Side-chain swaps in an antibody against a Streptococcus suis DUF1642 protein

The target was a DUF1642 domain-containing protein from Streptococcus suis, possibly a single domain of it. Its site spanned several strands and their adjoining loops, mixing acidic and hydrophobic side chains. The binder was an antibody Fv, numbered here sequentially along each chain.

Target sequence: MDGYEIEREKLYTVEIPDPNCLDVVTFLCKENGKVFIGGDIFWDELPNYNWKKEPENQLTESEIKQDFEWAWQFREEV

Starting heavy and light chains: VH: EVKLVESGGGLGQPGGSLRLSCATSGFTFSDHAMNWARQPPGKALEWLGFIRSKALGGTTEYSASVKGRFTISRDNSQGILYLQMNTLRAEDSATYYCARFSNYEKAYWGQGTSVTVSS VL: DVLMTQTPLSLPVSLGDQASISCRFSQSPPFLNAYKRIEWYLQKSGQSPKLLIYKASNRASGVPDRFSGSGSGTDFTLKISRVEAEDLGVYYCFQRFQLPPTFGGGTKLEIK

Folding the sequences together gives this model.
């Protein structure tokens, strides 16, 4: 009988749809324990660079739902 | 190691044309946006324009100062960036740099090539 | 276009002095995290520009810790705690968070 495994909390990215921003992506991010709406440009990034891989853009369900529950529908599991 | 080397500078005539080249090595050129900037003697750096990577369609953006007169293009097979300068003006006299600004932690600049447009 | 106003235009110093250079934007950046696309460059006489600070406050590789960047919103600062001879040259702030990318007008750090 092995011990038990502690499950890690799942992480999500949340992209906010913005049809008027052609060269910019808008998403939820976290800094200093606070979640906010941020963004980045992609006109000068490598094609395989992905903002979704940055740790500050990977959020837990509770972090998202604290102030941005309306955005939970746009989540993508990491 | 990443290298950028500009060439093609020299003396131009008002209303004339010059073509600058930027030879690149040490990275997969087609994966990156590439930029041109210039610096008139004793003056500030000025961004001129860029050309997007192959994956983003290779489209271009220009500063207002050169839009309609200058054209940026790229040869992804040879790893060469170009600046076609038409309708030259005296104020186009400057050192011209190619640059890659594509990641947060590093930026790469060539040594520059000098363009002088006679007044 | 984002106008980047640097002050002062010329900063005469003695070696060992503290130096402070300001960069102010003409308009608010589009995102709170736009500071990630703010950079400082140093251009020494006869050389191409060299990246000094990225993401507003992070030193590029090989940059001594006497250099520090800070700021928020539209107001950003580069500080040098003790100026050395190798620090002389022209400093530029640069934004890439909005098209077109723009440089500040430059600040010349020079000996009194």
């Amino acid at each position: 009988m092995d011990g038990y495994e502690i499950e890690r909390e799942k992480l999500y990215t949340v992209e906010i749809p913005d049809p008027n921003c052609l060269d910019v992506v808008t998403f939820l991010c976290k800094e200093n324990g606070k979640v906010f709406i941020g963004g980045d440009i992609f006109w000068d990034e490598l094609p395989n660079y992905n903002w979704k891989k940055e740790p500050e853009n990977q959020l837990t369900e509770s972090e998202i739902k604290q102030d941005f529950e309306w955005a939970w529908q746009f989540r993508e599991e990491v | 190691e990443v290298k950028l080397v500009e060439s093609g500078g020299g003396l131009g005539q008002p209303g004339g044309s010059l073509r600058l080249s930027c030879a690149t090595s040490g990275f997969t050129f087609s994966d990156h946006a590439m930029n041109w900037a210039r610096q008139p003697p004793g003056k500030a750096l000025e961004w001129l324009g860029f050309i997007r990577s192959k994956a983003l369609g290779g489209t271009t953006e220009y500063s207002a100062s050169v839009k309609g007169r200058f054209t940026i293009s790229r040869d992804n097979s040879q790893g060469i960036l170009y600046l076609q300068m038409n309708t030259l003006r005296a104020e186009d006299s400057a050192t011209y740099y190619c640059a890659r600004f594509s990641n947060y932690e590093k930026a790469y600049w060539g040594q520059g090539t000098s363009v002088t447009v006679s007044s | 276009d984002v106008l980047m106003t640097q002050t002062p235009l010329s900063l005469p110093v003695s070696l060992g002095d503290q130096a402070s250079i300001s960069c102010r934007f003409s308009q608010s950046p589009p995102f709170l995290n736009a500071y990630k696309r703010i950079e400082w460059y140093l251009q020494k006489s006869g050389q191409s520009p060299k990246l000094l600070i990225y993401k507003a406050s992070n030193r590029a590789s090989g940059v001594p810790d006497r250099f520090s960047g800070s700021g928020s919103g539209t107001d950003f600062t580069l500080k040098i705690s003790r100026v050395e001879a190798e620090d002389l040259g022209v400093y530029y702030c640069f934004q890439r968070f909005q098209l077109p990318p723009t440089f500040g007008g430059g600040t010349k750090l020079e000996i009194k």

In the starting model, light CDR-L1 lay across target strand residues Val24, Glu31, Phe36 and Gly38 to Ile41, while the heavy chain and light CDR-L3 met the target loop from Phe42 to Tyr49. All structures and changes in binding described here were predicted, not measured. Each candidate was compared with its parent, the best design up to that point.

The first candidate, with phenylalanine in place of heavy Asp31 in CDR-H1, was predicted to bind far more weakly. The aspartate had rested against target Pro47. The variant could not be placed reliably on the target, so no new contacts could explain the loss.

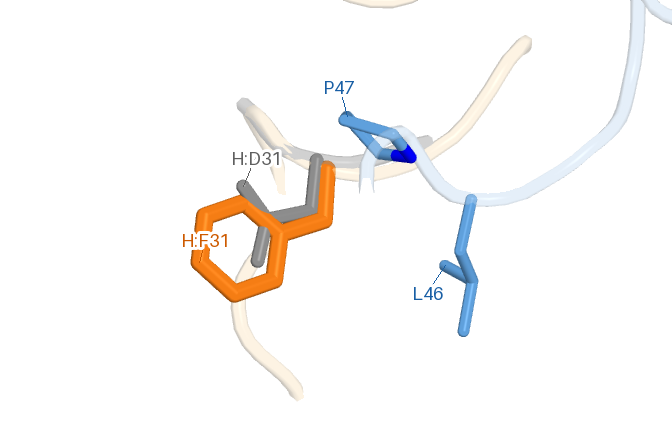
Phenylalanine (orange) in place of heavy Asp31 (gray), overlaid on the parent's pose beside target Leu46 and Pro47 (blue). Throughout, dashed lines are the polar contacts of just the one model drawn; the text goes by what most predictions agree on, which may be fewer bonds.

The next candidate had tyrosine in place of light Phe31 and serine in place of light Tyr35, both in CDR-L1, and glutamine in place of light Arg96 in CDR-L3. It ranked worse. The new tyrosine kept the contacts with target Val24, Gly38 and Gly39 and added Asp40. However, the serine lost the hydrogen bond and packing with target Glu31, and the glutamine gave up a salt bridge to target Asp44. Those losses plausibly outweighed the gain.

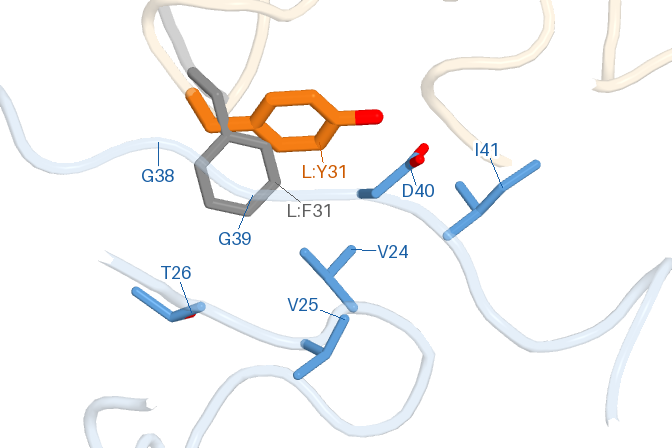
Tyrosine in place of light Phe31, with target Val24 to Thr26 and Gly38 to Ile41.

Alanine in place of light Leu32, in CDR-L1, was computed to be unfavorable. Both side chains touched target Phe36, but a methyl group covers less of an aromatic ring than leucine does, which probably explained the cost. A new salt bridge from light Lys55 to target Glu54 did not rescue the candidate.

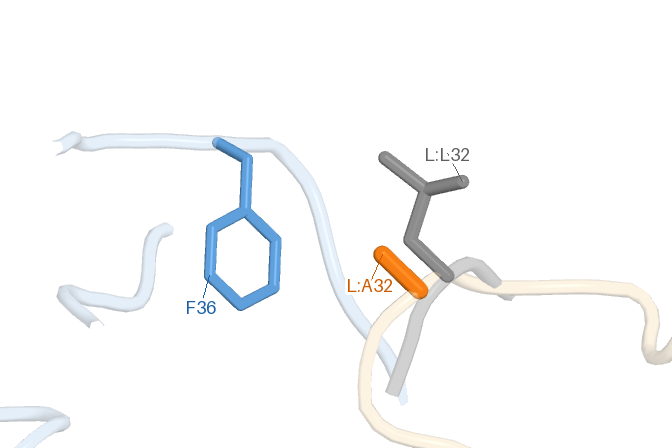
Alanine in place of light Leu32, beside target Phe36.

With isoleucine in place of heavy Asp31, the design ranked far worse. Where the aspartate had met target Pro47, there was again no dependable model of the complex. Two hydrophobic replacements had now fared badly, suggesting a preference for a small polar or charged residue that the contacts did not explain.

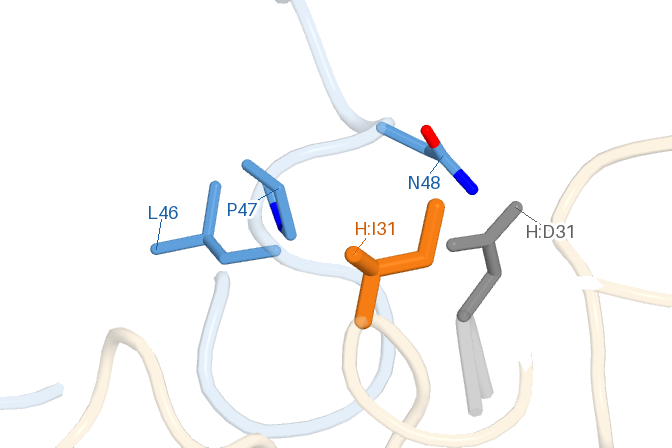
Isoleucine in place of heavy Asp31, near target Leu46, Pro47 and Asn48.

Threonine in place of heavy Ser102, in CDR-H3, was paired with alanine in place of light Leu32, and predicted binding was weaker. The serine had grazed target Asp44 and Leu46, whereas the threonine made no lasting contact. The alanine still met target Phe36, and the light Lys55 salt bridge reappeared. Since the alanine was unfavorable alone, the threonine could not be blamed.

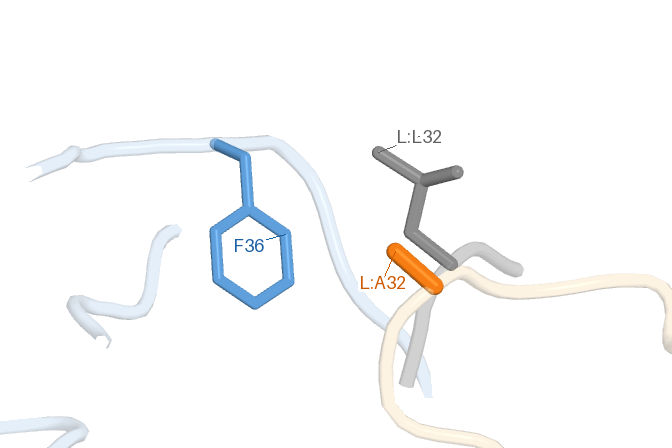
Alanine in place of light Leu32, with target Phe36.

Valine in place of light Ile38 in CDR-L1, together with arginine in place of light Leu99 in CDR-L3, was predicted to bind more tightly. Neither residue at light position 38 held a contact with the target. The leucine had touched only target Trp43. The arginine kept that contact, reached Ile41, formed a salt bridge with Asp23 and hydrogen-bonded to the Phe42 backbone. Its long hydrocarbon stem and charged tip seemed well suited to a hydrophobic patch bordered by an acid.

Elsewhere, light Arg37 and Arg96 lost their salt bridges to target Asp44, while light Arg96 gained a backbone hydrogen bond with target Trp43 and light Lys55 paired with target Glu54. Both swaps were carried into the new parent.

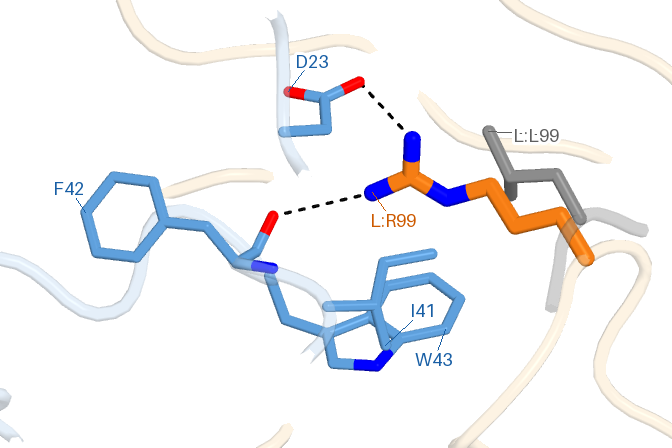
Arginine in place of light Leu99, with target Asp23, Ile41, Phe42 and Trp43.

A candidate with phenylalanine in place of light Leu32 and tyrosine in place of light Lys55, in CDR-L2, ranked far worse. The phenylalanine still lay against target Phe36, but the tyrosine traded the salt bridge to target Glu54 for a glancing contact with Tyr49. Other light-chain packing on target Glu31, Ile41 and Glu56 also disappeared. The lost charge, the added bulk or both could have been responsible.

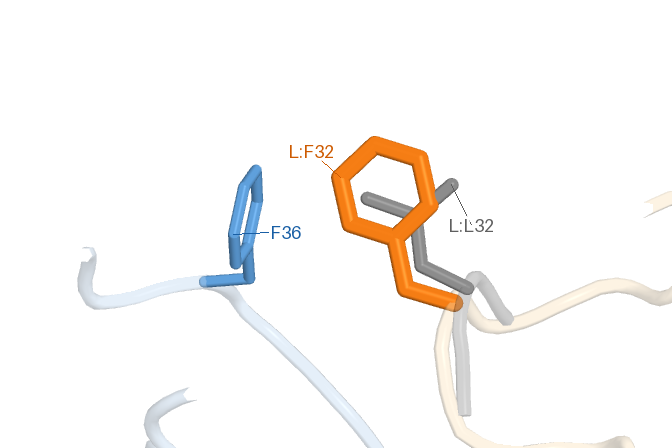
Phenylalanine in place of light Leu32, beside target Phe36.

Isoleucine in place of heavy Ser53 in CDR-H2, with leucine in place of light Phe31, was computed to be strongly unfavorable. The serine had made side-chain and backbone hydrogen bonds with target Asp44. Isoleucine, which has no hydroxyl, leaned on target Leu46 instead. The light-chain leucine kept target Gly39 but exchanged Gly38 for Val24, and light Tyr35 lost its hydrogen bond to target Glu31. The broken bonds were a likely cost, although others formed elsewhere.

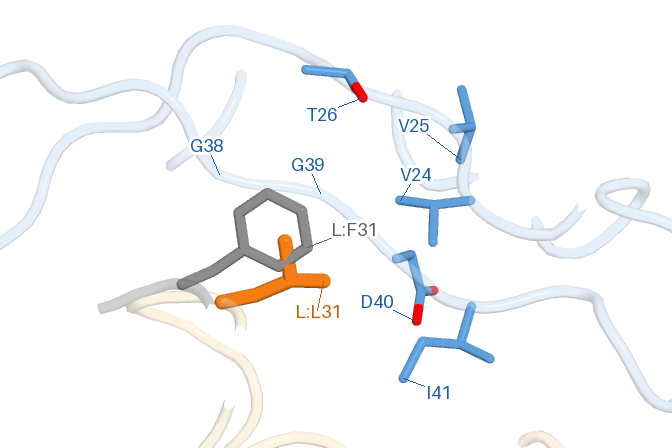
Leucine in place of light Phe31, with target Val24 to Thr26 and Gly38 to Ile41.

Alanine in place of light Pro101, in CDR-L3, ranked better. Like the proline, it sat against target Trp43, and heavy framework Trp47 now reached that ring too. Light Phe31 gained contact with target Val24 and light Arg37 bonded to the target Ile41 backbone, though light Lys36 lost its packing against target Glu56. Removing the rigid proline ring may have let both chains settle around the target tryptophan. This candidate became the parent.

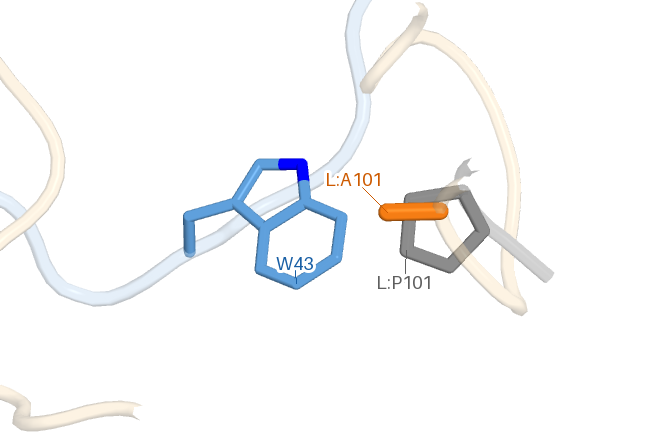
Alanine in place of light Pro101, beside target Trp43.

Three heavy-chain swaps came together: asparagine in place of His32 in CDR-H1, valine in place of Phe50 in CDR-H2 and tyrosine in place of Arg100 in CDR-H3. The candidate was predicted to bind more weakly. The histidine had brushed target Leu46 and Pro47, the phenylalanine had pressed against target Trp43, and the arginine had no stable partner. None of the replacements engaged the target. Losing an aromatic neighbor of Trp43 was a reasonable explanation, though it was not tested alone.

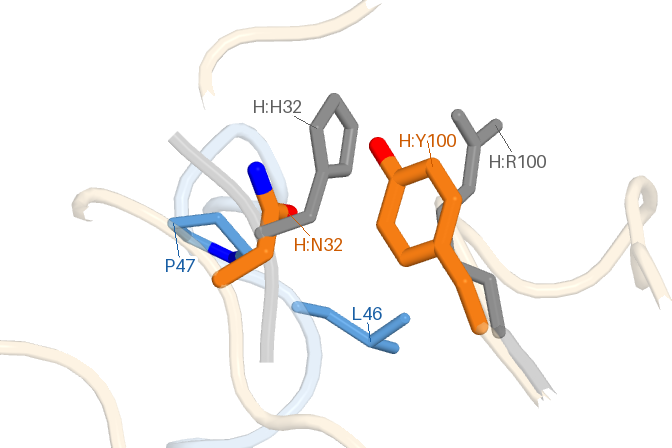
Asparagine in place of heavy His32 and tyrosine in place of heavy Arg100, with target Leu46 and Pro47.

Phenylalanine in place of heavy Asn35 in CDR-H1, with methionine in place of both light Arg37 in CDR-L1 and light Phe97 in CDR-L3, ranked far worse. The arginine had formed salt bridges with target Asp40 and Glu45 and a hydrogen bond to the Ile41 backbone, whereas methionine merely rested on Asp40. The other two swaps lost only faint contacts with target Trp43 and Ile41, so the missing charge was the likeliest cause.

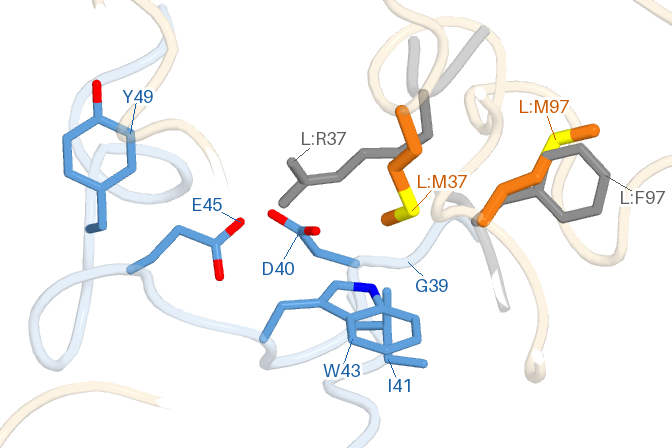
Methionines in place of light Arg37 and Phe97, near target Asp40, Ile41, Trp43 and Glu45.

Another candidate carried proline in place of heavy Arg52 in CDR-H2, serine in place of heavy Asn103 in CDR-H3 and asparagine in place of light Leu32. Its predicted binding was much weaker. Proline lost the arginine's salt bridge to target Asp23 and most of its contact with Asp44, and may also have strained the backbone. The serine skimmed target Glu45, Asn48 and Tyr49 from a previously unengaged position, while the new asparagine set a polar group against target Phe36.

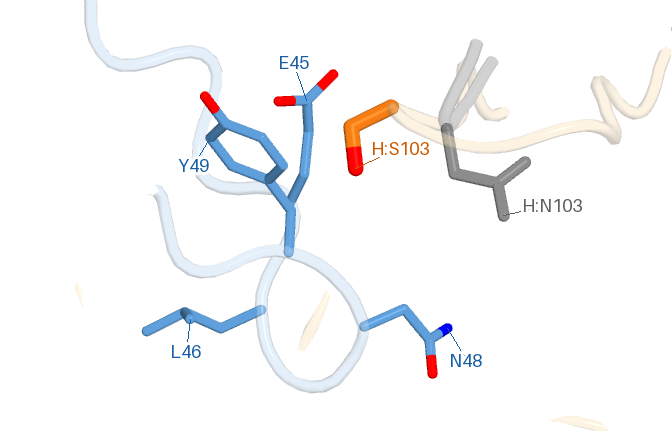
Serine in place of heavy Asn103, with target Glu45, Leu46, Asn48 and Tyr49.

Lysine in place of heavy Leu56 in CDR-H2, threonine in place of heavy Ser102 and histidine in place of light Tyr35 were together computed to be favorable. The lysine preserved the leucine's packing on target Phe42 and Asp44, and its charge may have suited this acidic surface even without a salt bridge. The serine had barely reached target Glu45, but the threonine lay against Asn48, to which heavy Arg100 now hydrogen-bonded. The histidine kept the hydrogen bond to target Glu31 without the tyrosine's packing. No single swap could take the credit, and all three entered the parent.

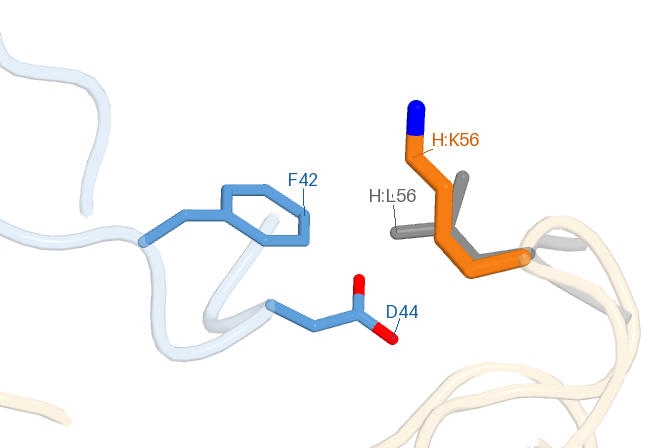
Lysine in place of heavy Leu56, with target Phe42 and Asp44.

With phenylalanine in place of heavy Arg52, glutamine in place of light Arg37 and proline in place of light Arg99, the design ranked far worse. All three still touched the target: phenylalanine at Asp23 and Phe42, glutamine through a hydrogen bond to Asp40, and proline at Ile41. But the arginines' salt bridges to target Asp23, Asp40 and Glu45 were gone, as were the bonds from heavy Ser53 to target Asp44. Neutral contacts apparently could not compensate, even with a new salt bridge from heavy Arg100 to target Asp44.

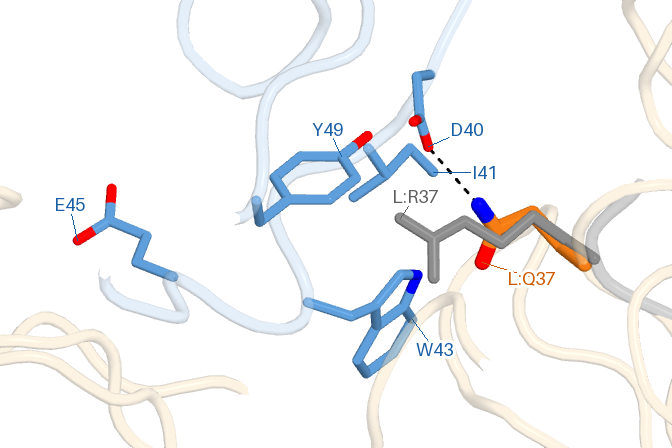
Glutamine in place of light Arg37, with target Asp40, Ile41, Trp43, Glu45 and Tyr49.

Serine in place of light Arg99 was predicted to weaken binding greatly. The short side chain retained none of the arginine's contacts with target Asp23, Ile41, Phe42 and Trp43, and light Ala101 also lost touch with that tryptophan. Made alone, this swap supported the inference that the arginine's reach and charge mattered.

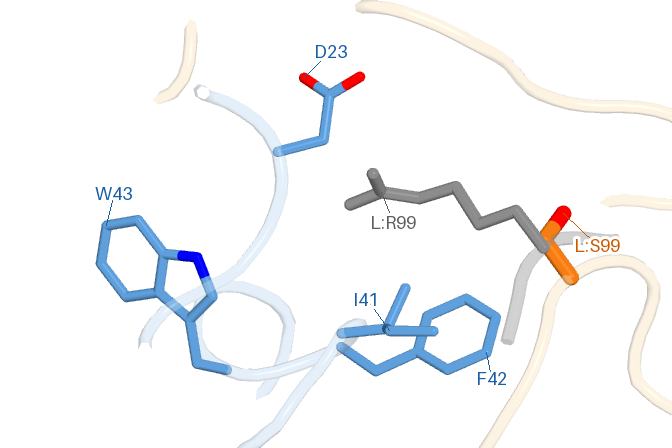
Serine in place of light Arg99, with target Asp23, Ile41, Phe42 and Trp43.

Glycine in place of heavy Arg100, with tryptophan in place of light Arg37, was computed to be strongly unfavorable. Glycine lost the hydrogen bond to target Asn48, and heavy Thr102 lost its contact there too. The tryptophan lay against target Asp40, Ile41 and Trp43 but lacked the arginine's salt bridges and backbone bond. Although light Lys36 picked up target Asp40, extra packing seemed a poor substitute for the polar network, and the parent was retained.

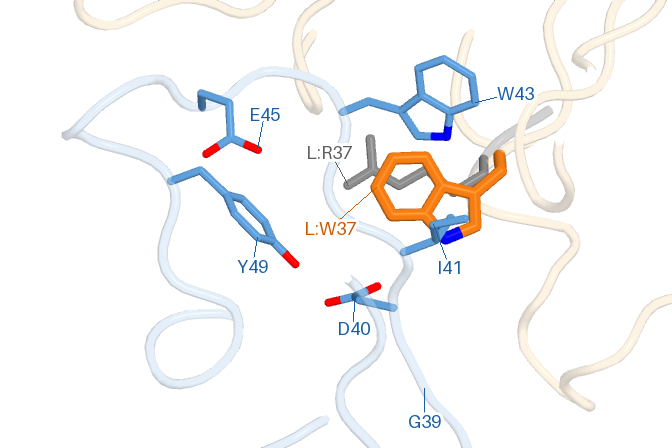
Tryptophan in place of light Arg37, near target Asp40, Ile41, Trp43 and Glu45.

The best design overall therefore carried heavy Lys56 and Thr102 with light His35, Val38, Arg99 and Ala101. It was predicted to bind far more tightly than the starting antibody, and its interface was modelled with confidence.

Final heavy and light chains: VH: EVKLVESGGGLGQPGGSLRLSCATSGFTFSDHAMNWARQPPGKALEWLGFIRSKAKGGTTEYSASVKGRFTISRDNSQGILYLQMNTLRAEDSATYYCARFTNYEKAYWGQGTSVTVSS VL: DVLMTQTPLSLPVSLGDQASISCRFSQSPPFLNAHKRVEWYLQKSGQSPKLLIYKASNRASGVPDRFSGSGSGTDFTLKISRVEAEDLGVYYCFQRFQRPATFGGGTKLEIK

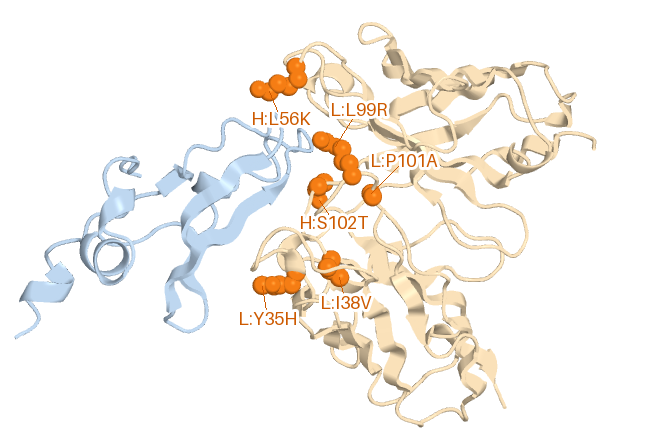
The final complex, with the target in pale blue, the binder in pale orange and the side chains that differ from the start as orange spheres.

For this target, the predictions favored long, positively charged side chains facing the acids: light Arg99 and heavy Arg52 at target Asp23, light Arg37 and Arg96 around target Asp40 and Glu45, and light Lys55 and Lys36 at target Glu54 and Glu56. The evidence was clearest for light Arg99, the only one of these replaced alone. They also favored enclosing target Trp43 with aromatic heavy Trp47 and Phe50 and a small light Ala101, while light Phe31 and Leu32 covered the target strands. Polar partners completed the modelled interface, with heavy Ser53 at target Asp44, heavy Arg100 and Thr102 at target Asn48, and light His35 at target Glu31.

The changes to avoid, according to the predictions, were hydrophobic replacements for heavy Asp31, shrinking light Leu32 or Arg99, and combinations that put neutral side chains in place of salt-bridging ones or nonpolar side chains in place of hydrogen-bonding ones.